Researcher: The target is shikimate kinase from Bacillaceae: MGIVYLIGFMGSGKSTVGKKLGNVLQLPHVDMDSFIEEQTLRSISTIFSEMGENTFRNYESDVLKKIEHGVVSTGGGIVERRENIEWMKAKGTVIYLRTTFSEITNRLHNDSLRPLWKKSVSERRQLFEHRCDLYESFADYVVDTDNKGTKEIAEEIDRLLNNYI

The starting nanobody, numbered sequentially along its chain, is: QVQLQESGGGLVQAGGSLRLSCAASGRTSIISVIGWFRQAPGKEREFVTAIGVIFGATNYADSVKGRFTISRDNAKNTAYLQMNSLKPEDTAVYYCAGLVGGDFRREESYQYWGQGTQVTVSS

Modeller: All structures and outcomes here are computed predictions, with no experimental confirmation.

Researcher: The first trial is L99F in CDR3, where the binder's Leu99 only grazes the target's Glu38. Any predicted binding benefit?

Modeller: No benefit, no harm. The phenylalanine rests against Glu38, but the fuller contact apparently adds little. The starting design remains the parent, the best so far and the basis for the next replacement.

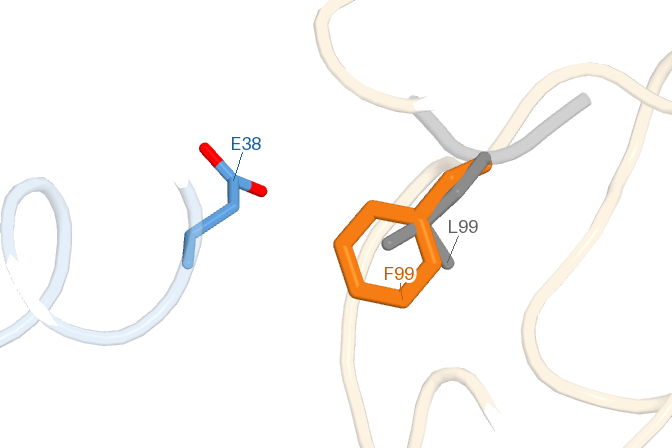
L99F beside the target's Glu38, with the old side chain gray, the new one orange and target residues blue. Each close-up shows one of several predicted models, with close polar atoms joined by dashes; some don't hold up in repeat predictions, and the text doesn't count them.

Researcher: In CDR1, the binder's Ser32 hydrogen-bonds to the target's Glu38 and has a backbone hydrogen bond with its Gln39. Tag the prediction for S32A: better, worse or tie.

Modeller: Worse, and the variant has no reliable placement on the target. Alanine lacks the hydroxyl, so the likely cost is the bond to Glu38's carboxylate. Ser32 stays.

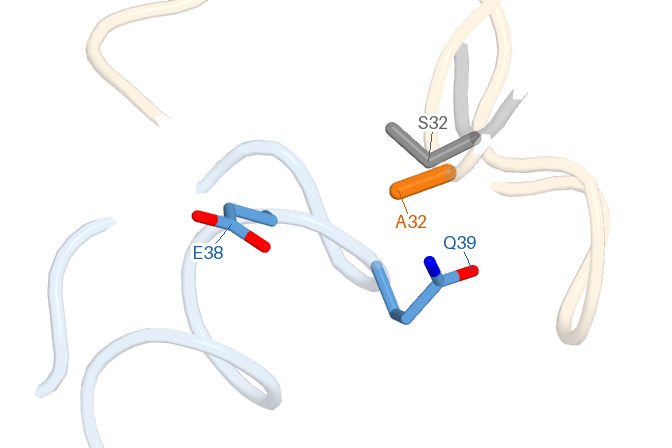
S32A with the target's Glu38 and Gln39.

Researcher: Next, F55D together with L99F. The binder's Phe55, in CDR2, lies against the target's Gln39, Thr40, Tyr59, Asp62 and Val63, while Leu99 brushes Glu38. Does the pair do anything to predicted binding?

Modeller: Yes, it weakens it greatly, leaving the binding mode uncertain. L99F alone is neutral, so suspicion falls on F55D. It trades a broad aromatic surface for a small negative group, which the target's Asp62 may repel. Neither is kept.

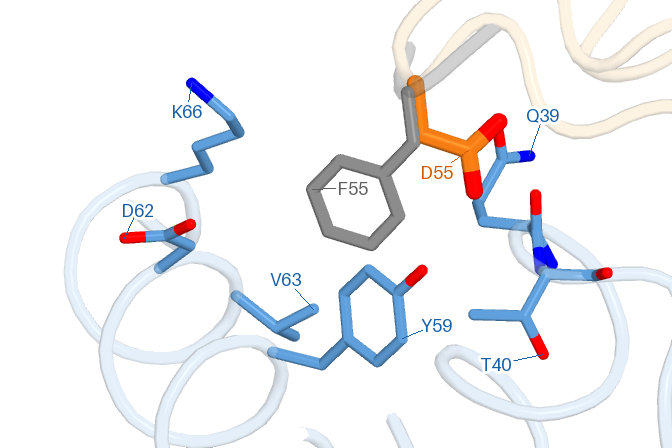
F55D, laid onto the parent's pose, with the target's Gln39, Thr40, Tyr59, Asp62, Val63 and Lys66.

Researcher: The binder's Ile54, in CDR2, contacts the target's Phe35, Gln39 and Lys66, with a backbone hydrogen bond to Gln39. Its Gly101, in CDR3, skims Glu38. Is the I54Q plus G101N variant predicted to be the better binder?

Modeller: No, predicted worse, with no dependable pose. Glutamine may suit Phe35 less than a hydrophobic side chain does, and asparagine may restrict the loop, but the two effects can't be separated. The parent stands.

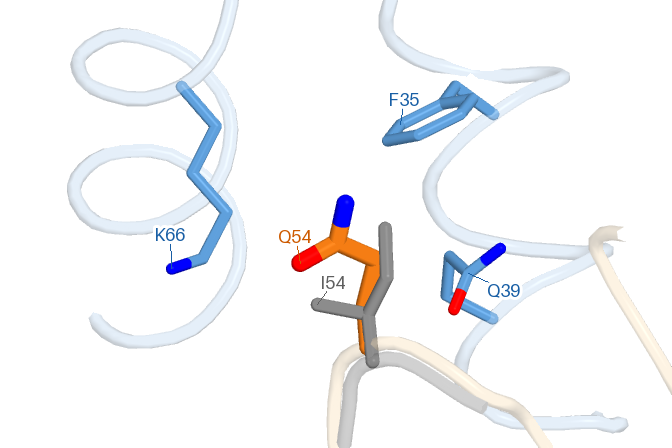
I54Q with the target's Phe35, Gln39 and Lys66.

Researcher: Any predicted benefit from A50L with G102N? The binder's Ala50, in CDR2, is just within reach of the target's Leu41, and Gly102, in CDR3, of its Glu38.

Modeller: None. The pair is a large liability, and no convincing complex emerges. Both add bulk near the target, so crowding is possible, though this trial can't say where. Both are dropped.

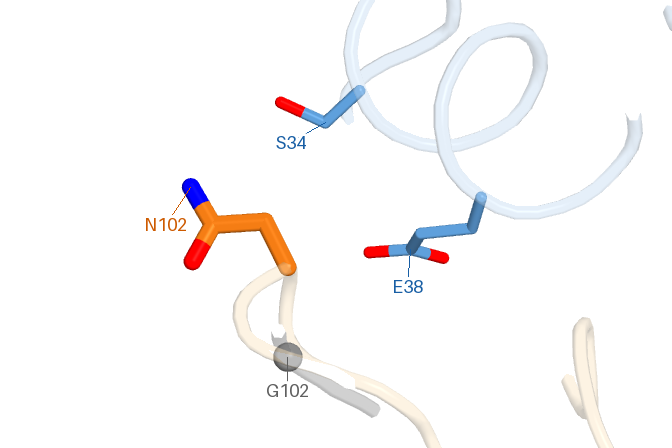
G102N with the target's Ser34 and Glu38.

Researcher: The binder's Ala57, in CDR2, sits against the target's Thr40. How would you tag the prediction for A57M?

Modeller: Tie. Methionine touches the same Thr40 and finds no further partner, suggesting there is room here but little reward for extra hydrophobic length. The parent is unchanged.

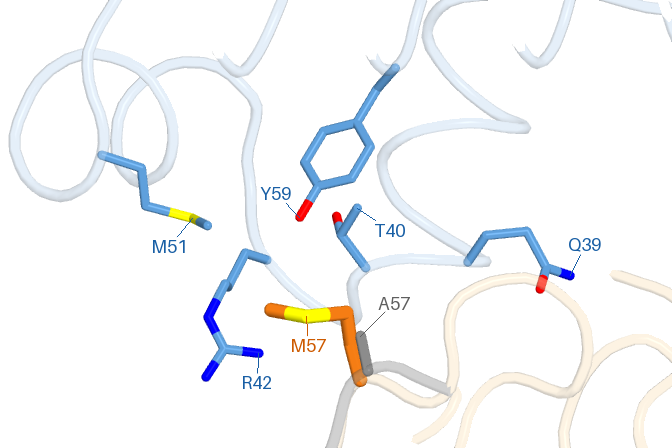
A57M with the target's Gln39, Thr40, Arg42, Met51 and Tyr59.

Researcher: The binder's Val33, in CDR1, nestles against the target's Glu38 and Leu41. Does V33I do anything to modelled binding?

Modeller: Yes, it weakens it, and the pose becomes uncertain. Isoleucine is only one carbon larger, so the space is probably tight. It is not adopted.

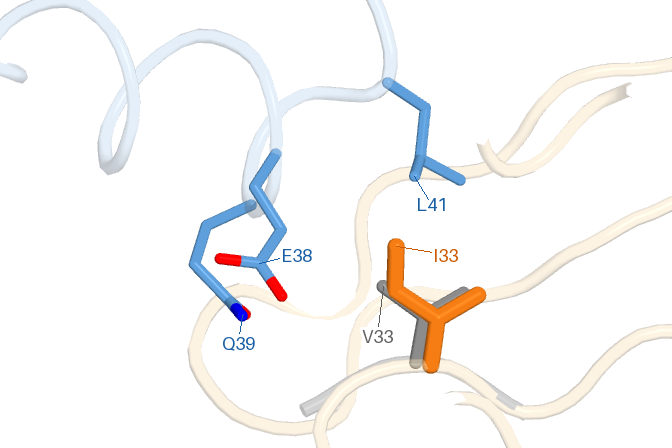
V33I with the target's Glu38, Gln39 and Leu41.

Researcher: And V33T, at that same contact with Glu38 and Leu41? Is it predicted to be the better binder?

Modeller: No, predicted far worse, without a trustworthy pose. Threonine has about valine's shape but swaps a methyl for a hydroxyl, a poor partner for the target's Leu41. Together, the two trials suggest that both size and nonpolar character matter. Val33 stays.

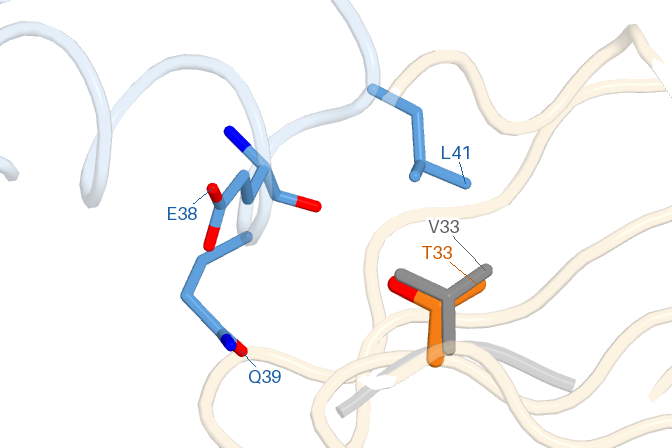
V33T with the target's Glu38, Gln39 and Leu41.

Researcher: Any predicted benefit from G101M, where the binder's glycine makes only glancing contact with the target's Glu38?

Modeller: None. It is a severe liability and leaves no credible binding mode. So faint a contact doesn't explain that. CDR3 may need glycine's small size or backbone freedom, which would also fit the loss in the trial containing G101N. Gly101 stays.

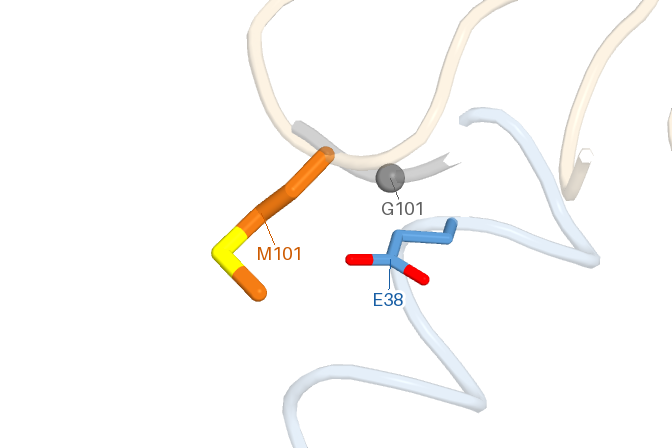
G101M beside the target's Glu38.

Researcher: F55L changes the binder's ring that lies on the target's Gln39, Thr40, Tyr59, Asp62 and Val63. Is the prediction better, worse or a tie?

Modeller: Worse, with no settled placement. Leucine is hydrophobic too, but probably cannot cover this patch as a flat aromatic ring does. The parent keeps Phe55.

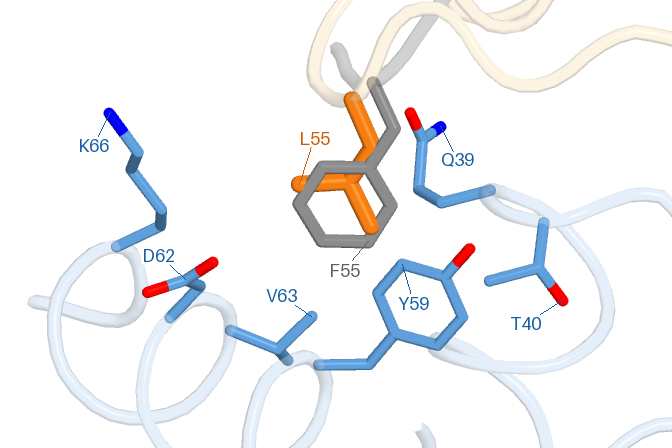
F55L with the target's Gln39, Thr40, Tyr59, Asp62, Val63 and Lys66.

Researcher: Now G52P with F55Y, both in CDR2. The binder's Gly52 lightly touches the target's Gln39 and Leu41, and Phe55 covers the patch around its Tyr59. Do they do anything to predicted binding?

Modeller: Yes, they weaken it sharply, and the complex is poorly defined. Proline could distort the loop, or tyrosine's hydroxyl might not fit the patch. Neither can be singled out, and neither is kept.

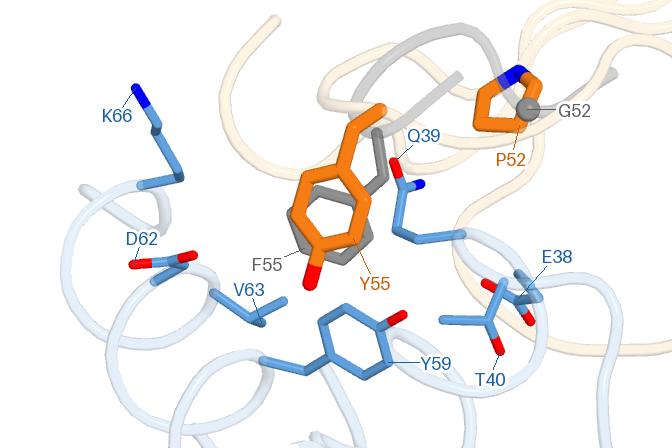
F55Y and G52P with the target's Glu38, Gln39, Thr40, Tyr59, Asp62, Val63 and Lys66.

Researcher: Is A50L alone, at the binder's marginal contact with the target's Leu41, predicted to give the better binder?

Modeller: No, predicted comparable. Leu50 packs against Leu41, and the binder's Arg27 and Ser29 reach the target's His69 and Glu68, respectively. However, the binder's Val33 and Asn59 lose their packing with Leu41, and Ile54 leaves Phe35. The gains and losses seem to cancel, so the parent stands. This also points to G102N, alone or in combination, as the trouble in the earlier pair.

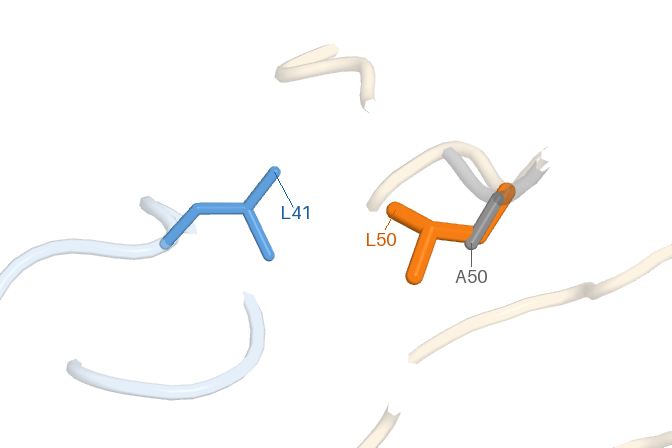
A50L beside the target's Leu41, with the parent laid onto the new pose.

Researcher: Any predicted benefit from G52A, where the binder's glycine scarcely meets the target's Gln39 and Leu41?

Modeller: Yes, a predicted benefit. The new methyl packs against both residues. The backbone hydrogen bond from the binder's Val53 to Gln39 gives way to one from Phe55, which loses contact with the target's Asp62. Alanine probably fills a small gap and may steady the loop without proline's constraints. This variant becomes the parent.

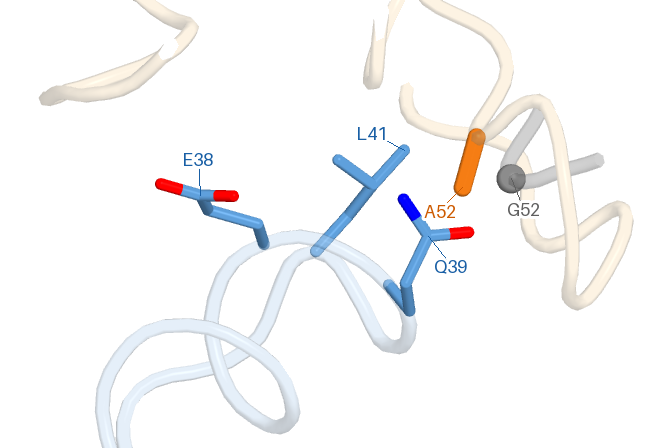
G52A with the target's Glu38, Gln39 and Leu41.

Researcher: Tag the prediction for A57S with R105L. The binder's Ala57 rests on the target's Thr40, while Arg105, in CDR3, has no consistent contact with the target.

Modeller: Better. Ser57 keeps the Thr40 contact and adds a hydrogen bond to the backbone of the target's Gln39, which neither alanine nor methionine offers. Leu105 has no consistent contact either. The new bond is a plausible reason, but an indirect effect of R105L can't be excluded. Both pass into the new parent.

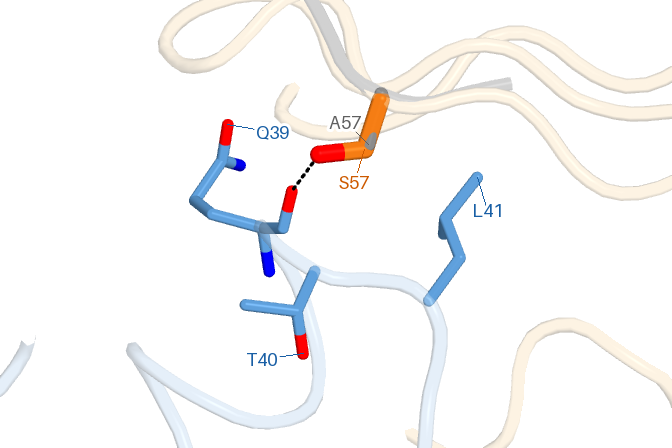
A57S with the target's Gln39, Thr40 and Leu41.

Researcher: The binder's Phe104, in CDR3, leans on the target's Leu41. Does F104G do anything to modelled binding?

Modeller: Yes, it strengthens it. Glycine hardly reaches Leu41, but the binder's Ala50 now packs there, Leu99 meets the target's Glu38, and Phe55 gains contact with its Val63. Removing the ring may let the rest of the binder settle closer. This is now the parent.

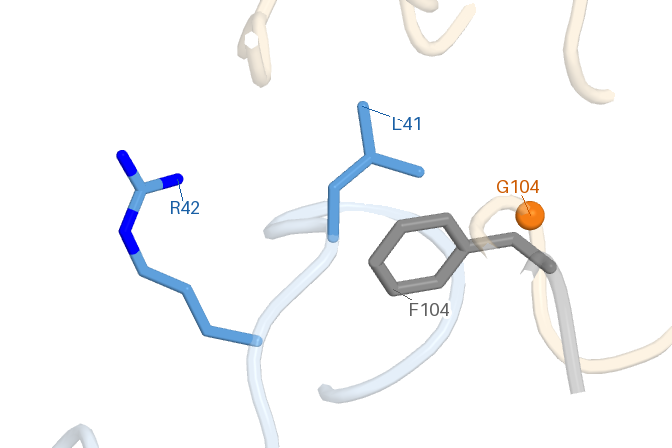
F104G with the target's Leu41 and Arg42.

Researcher: Is S32N predicted to give the better binder? The binder's Ser32 still has its hydrogen bond to the target's Glu38 and its backbone bond with Gln39.

Modeller: No, predicted comparable. Asparagine preserves both bonds and adds some packing against Glu38. Given the loss with alanine, a hydrogen-bond donor seems to be what counts. The parent retains serine.

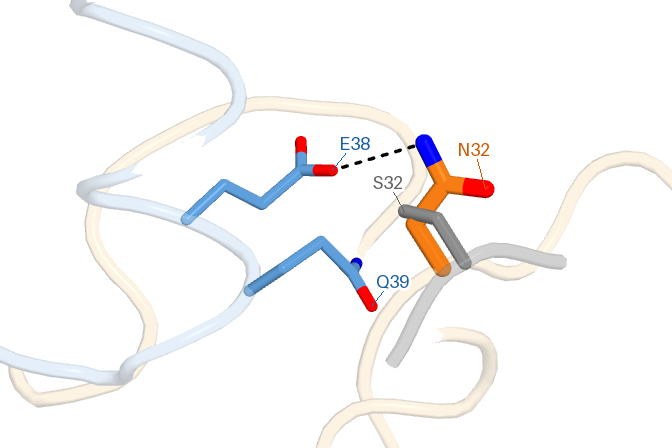
S32N with the target's Glu38 and Gln39.

Researcher: In this parent, the binder's Phe55 contacts the target's Phe35, Gln39, Thr40, Tyr59 and Val63, with a backbone hydrogen bond to Gln39. Any predicted benefit from F55H?

Modeller: None. It's a liability. Histidine keeps the backbone bond and the packing with Gln39 and Tyr59, but loses Phe35, Thr40 and Val63. The binder's Ser57 also loses its bond to Gln39. A smaller, more polar ring seems unable to fill the patch, so Phe55 stays.

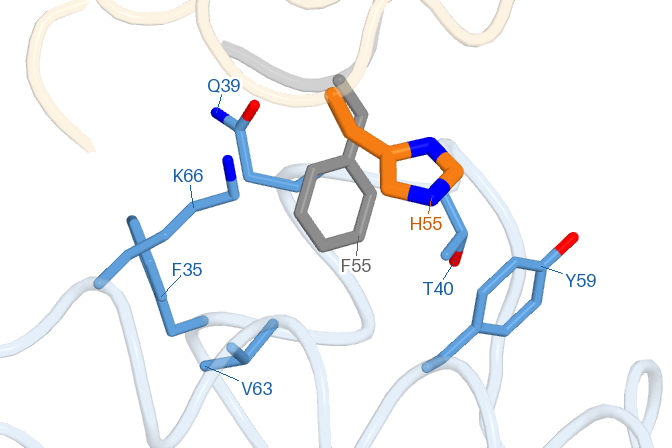
F55H with the target's Phe35, Gln39, Thr40, Tyr59, Val63 and Lys66.

Researcher: Which design is best overall?

Modeller: The one carrying G52A, A57S, R105L and F104G. It is predicted to bind far better than the starting design, with a confidently modelled interface.

Its sequence is: QVQLQESGGGLVQAGGSLRLSCAASGRTSIISVIGWFRQAPGKEREFVTAIAVIFGSTNYADSVKGRFTISRDNAKNTAYLQMNSLKPEDTAVYYCAGLVGGDGLREESYQYWGQGTQVTVSS

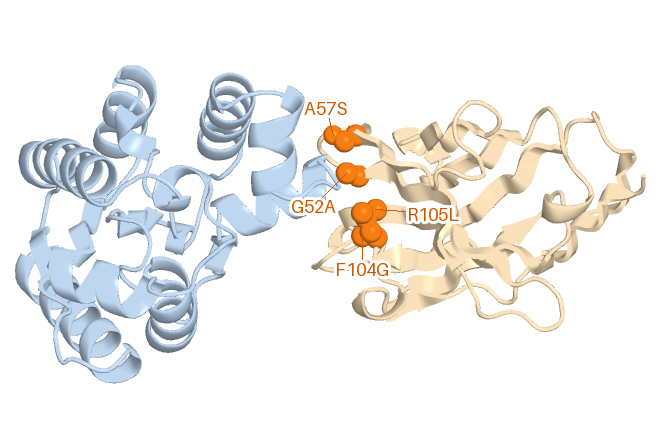
The final complex, with the target pale blue, the binder pale orange and the side chains that differ from the start as orange spheres.

Researcher: What does this target want from a binder?

Modeller: The predictions favor a close fit around the target's helical Glu38, Gln39 and Thr40 and the adjoining loop at Leu41 and Arg42. CDR2 supplies much of it. The binder's Phe55 spreads a nonpolar aromatic ring over the target's Phe35, Tyr59 and Val63, with Ile54 also against Phe35. Small residues suit the binder's positions 52 and 57: alanine against Gln39, and serine, though only tried in a pair, bonding to that residue's backbone.

The target's Glu38 favors a hydrogen-bond donor, serine or asparagine, at binder position 32, and also meets the binder's Leu99 and the backbone of Gly102. The target's Leu41 suits compact nonpolar neighbours, the binder's Val33 and Ala50, with glycine preferred over phenylalanine at 104. The binder's Asn59 and Thr58 add hydrogen bonds to Leu41 and Arg42, respectively, though neither was varied.

On the binder, the predictions argue against smaller, polar or acidic replacements for Phe55, a larger or polar residue at 33, losing the donor at 32, and adding side chains at Gly101 or, less certainly, Gly102. Extra hydrophobic bulk at 50, 57 or 99 is tolerated but brings no predicted gain.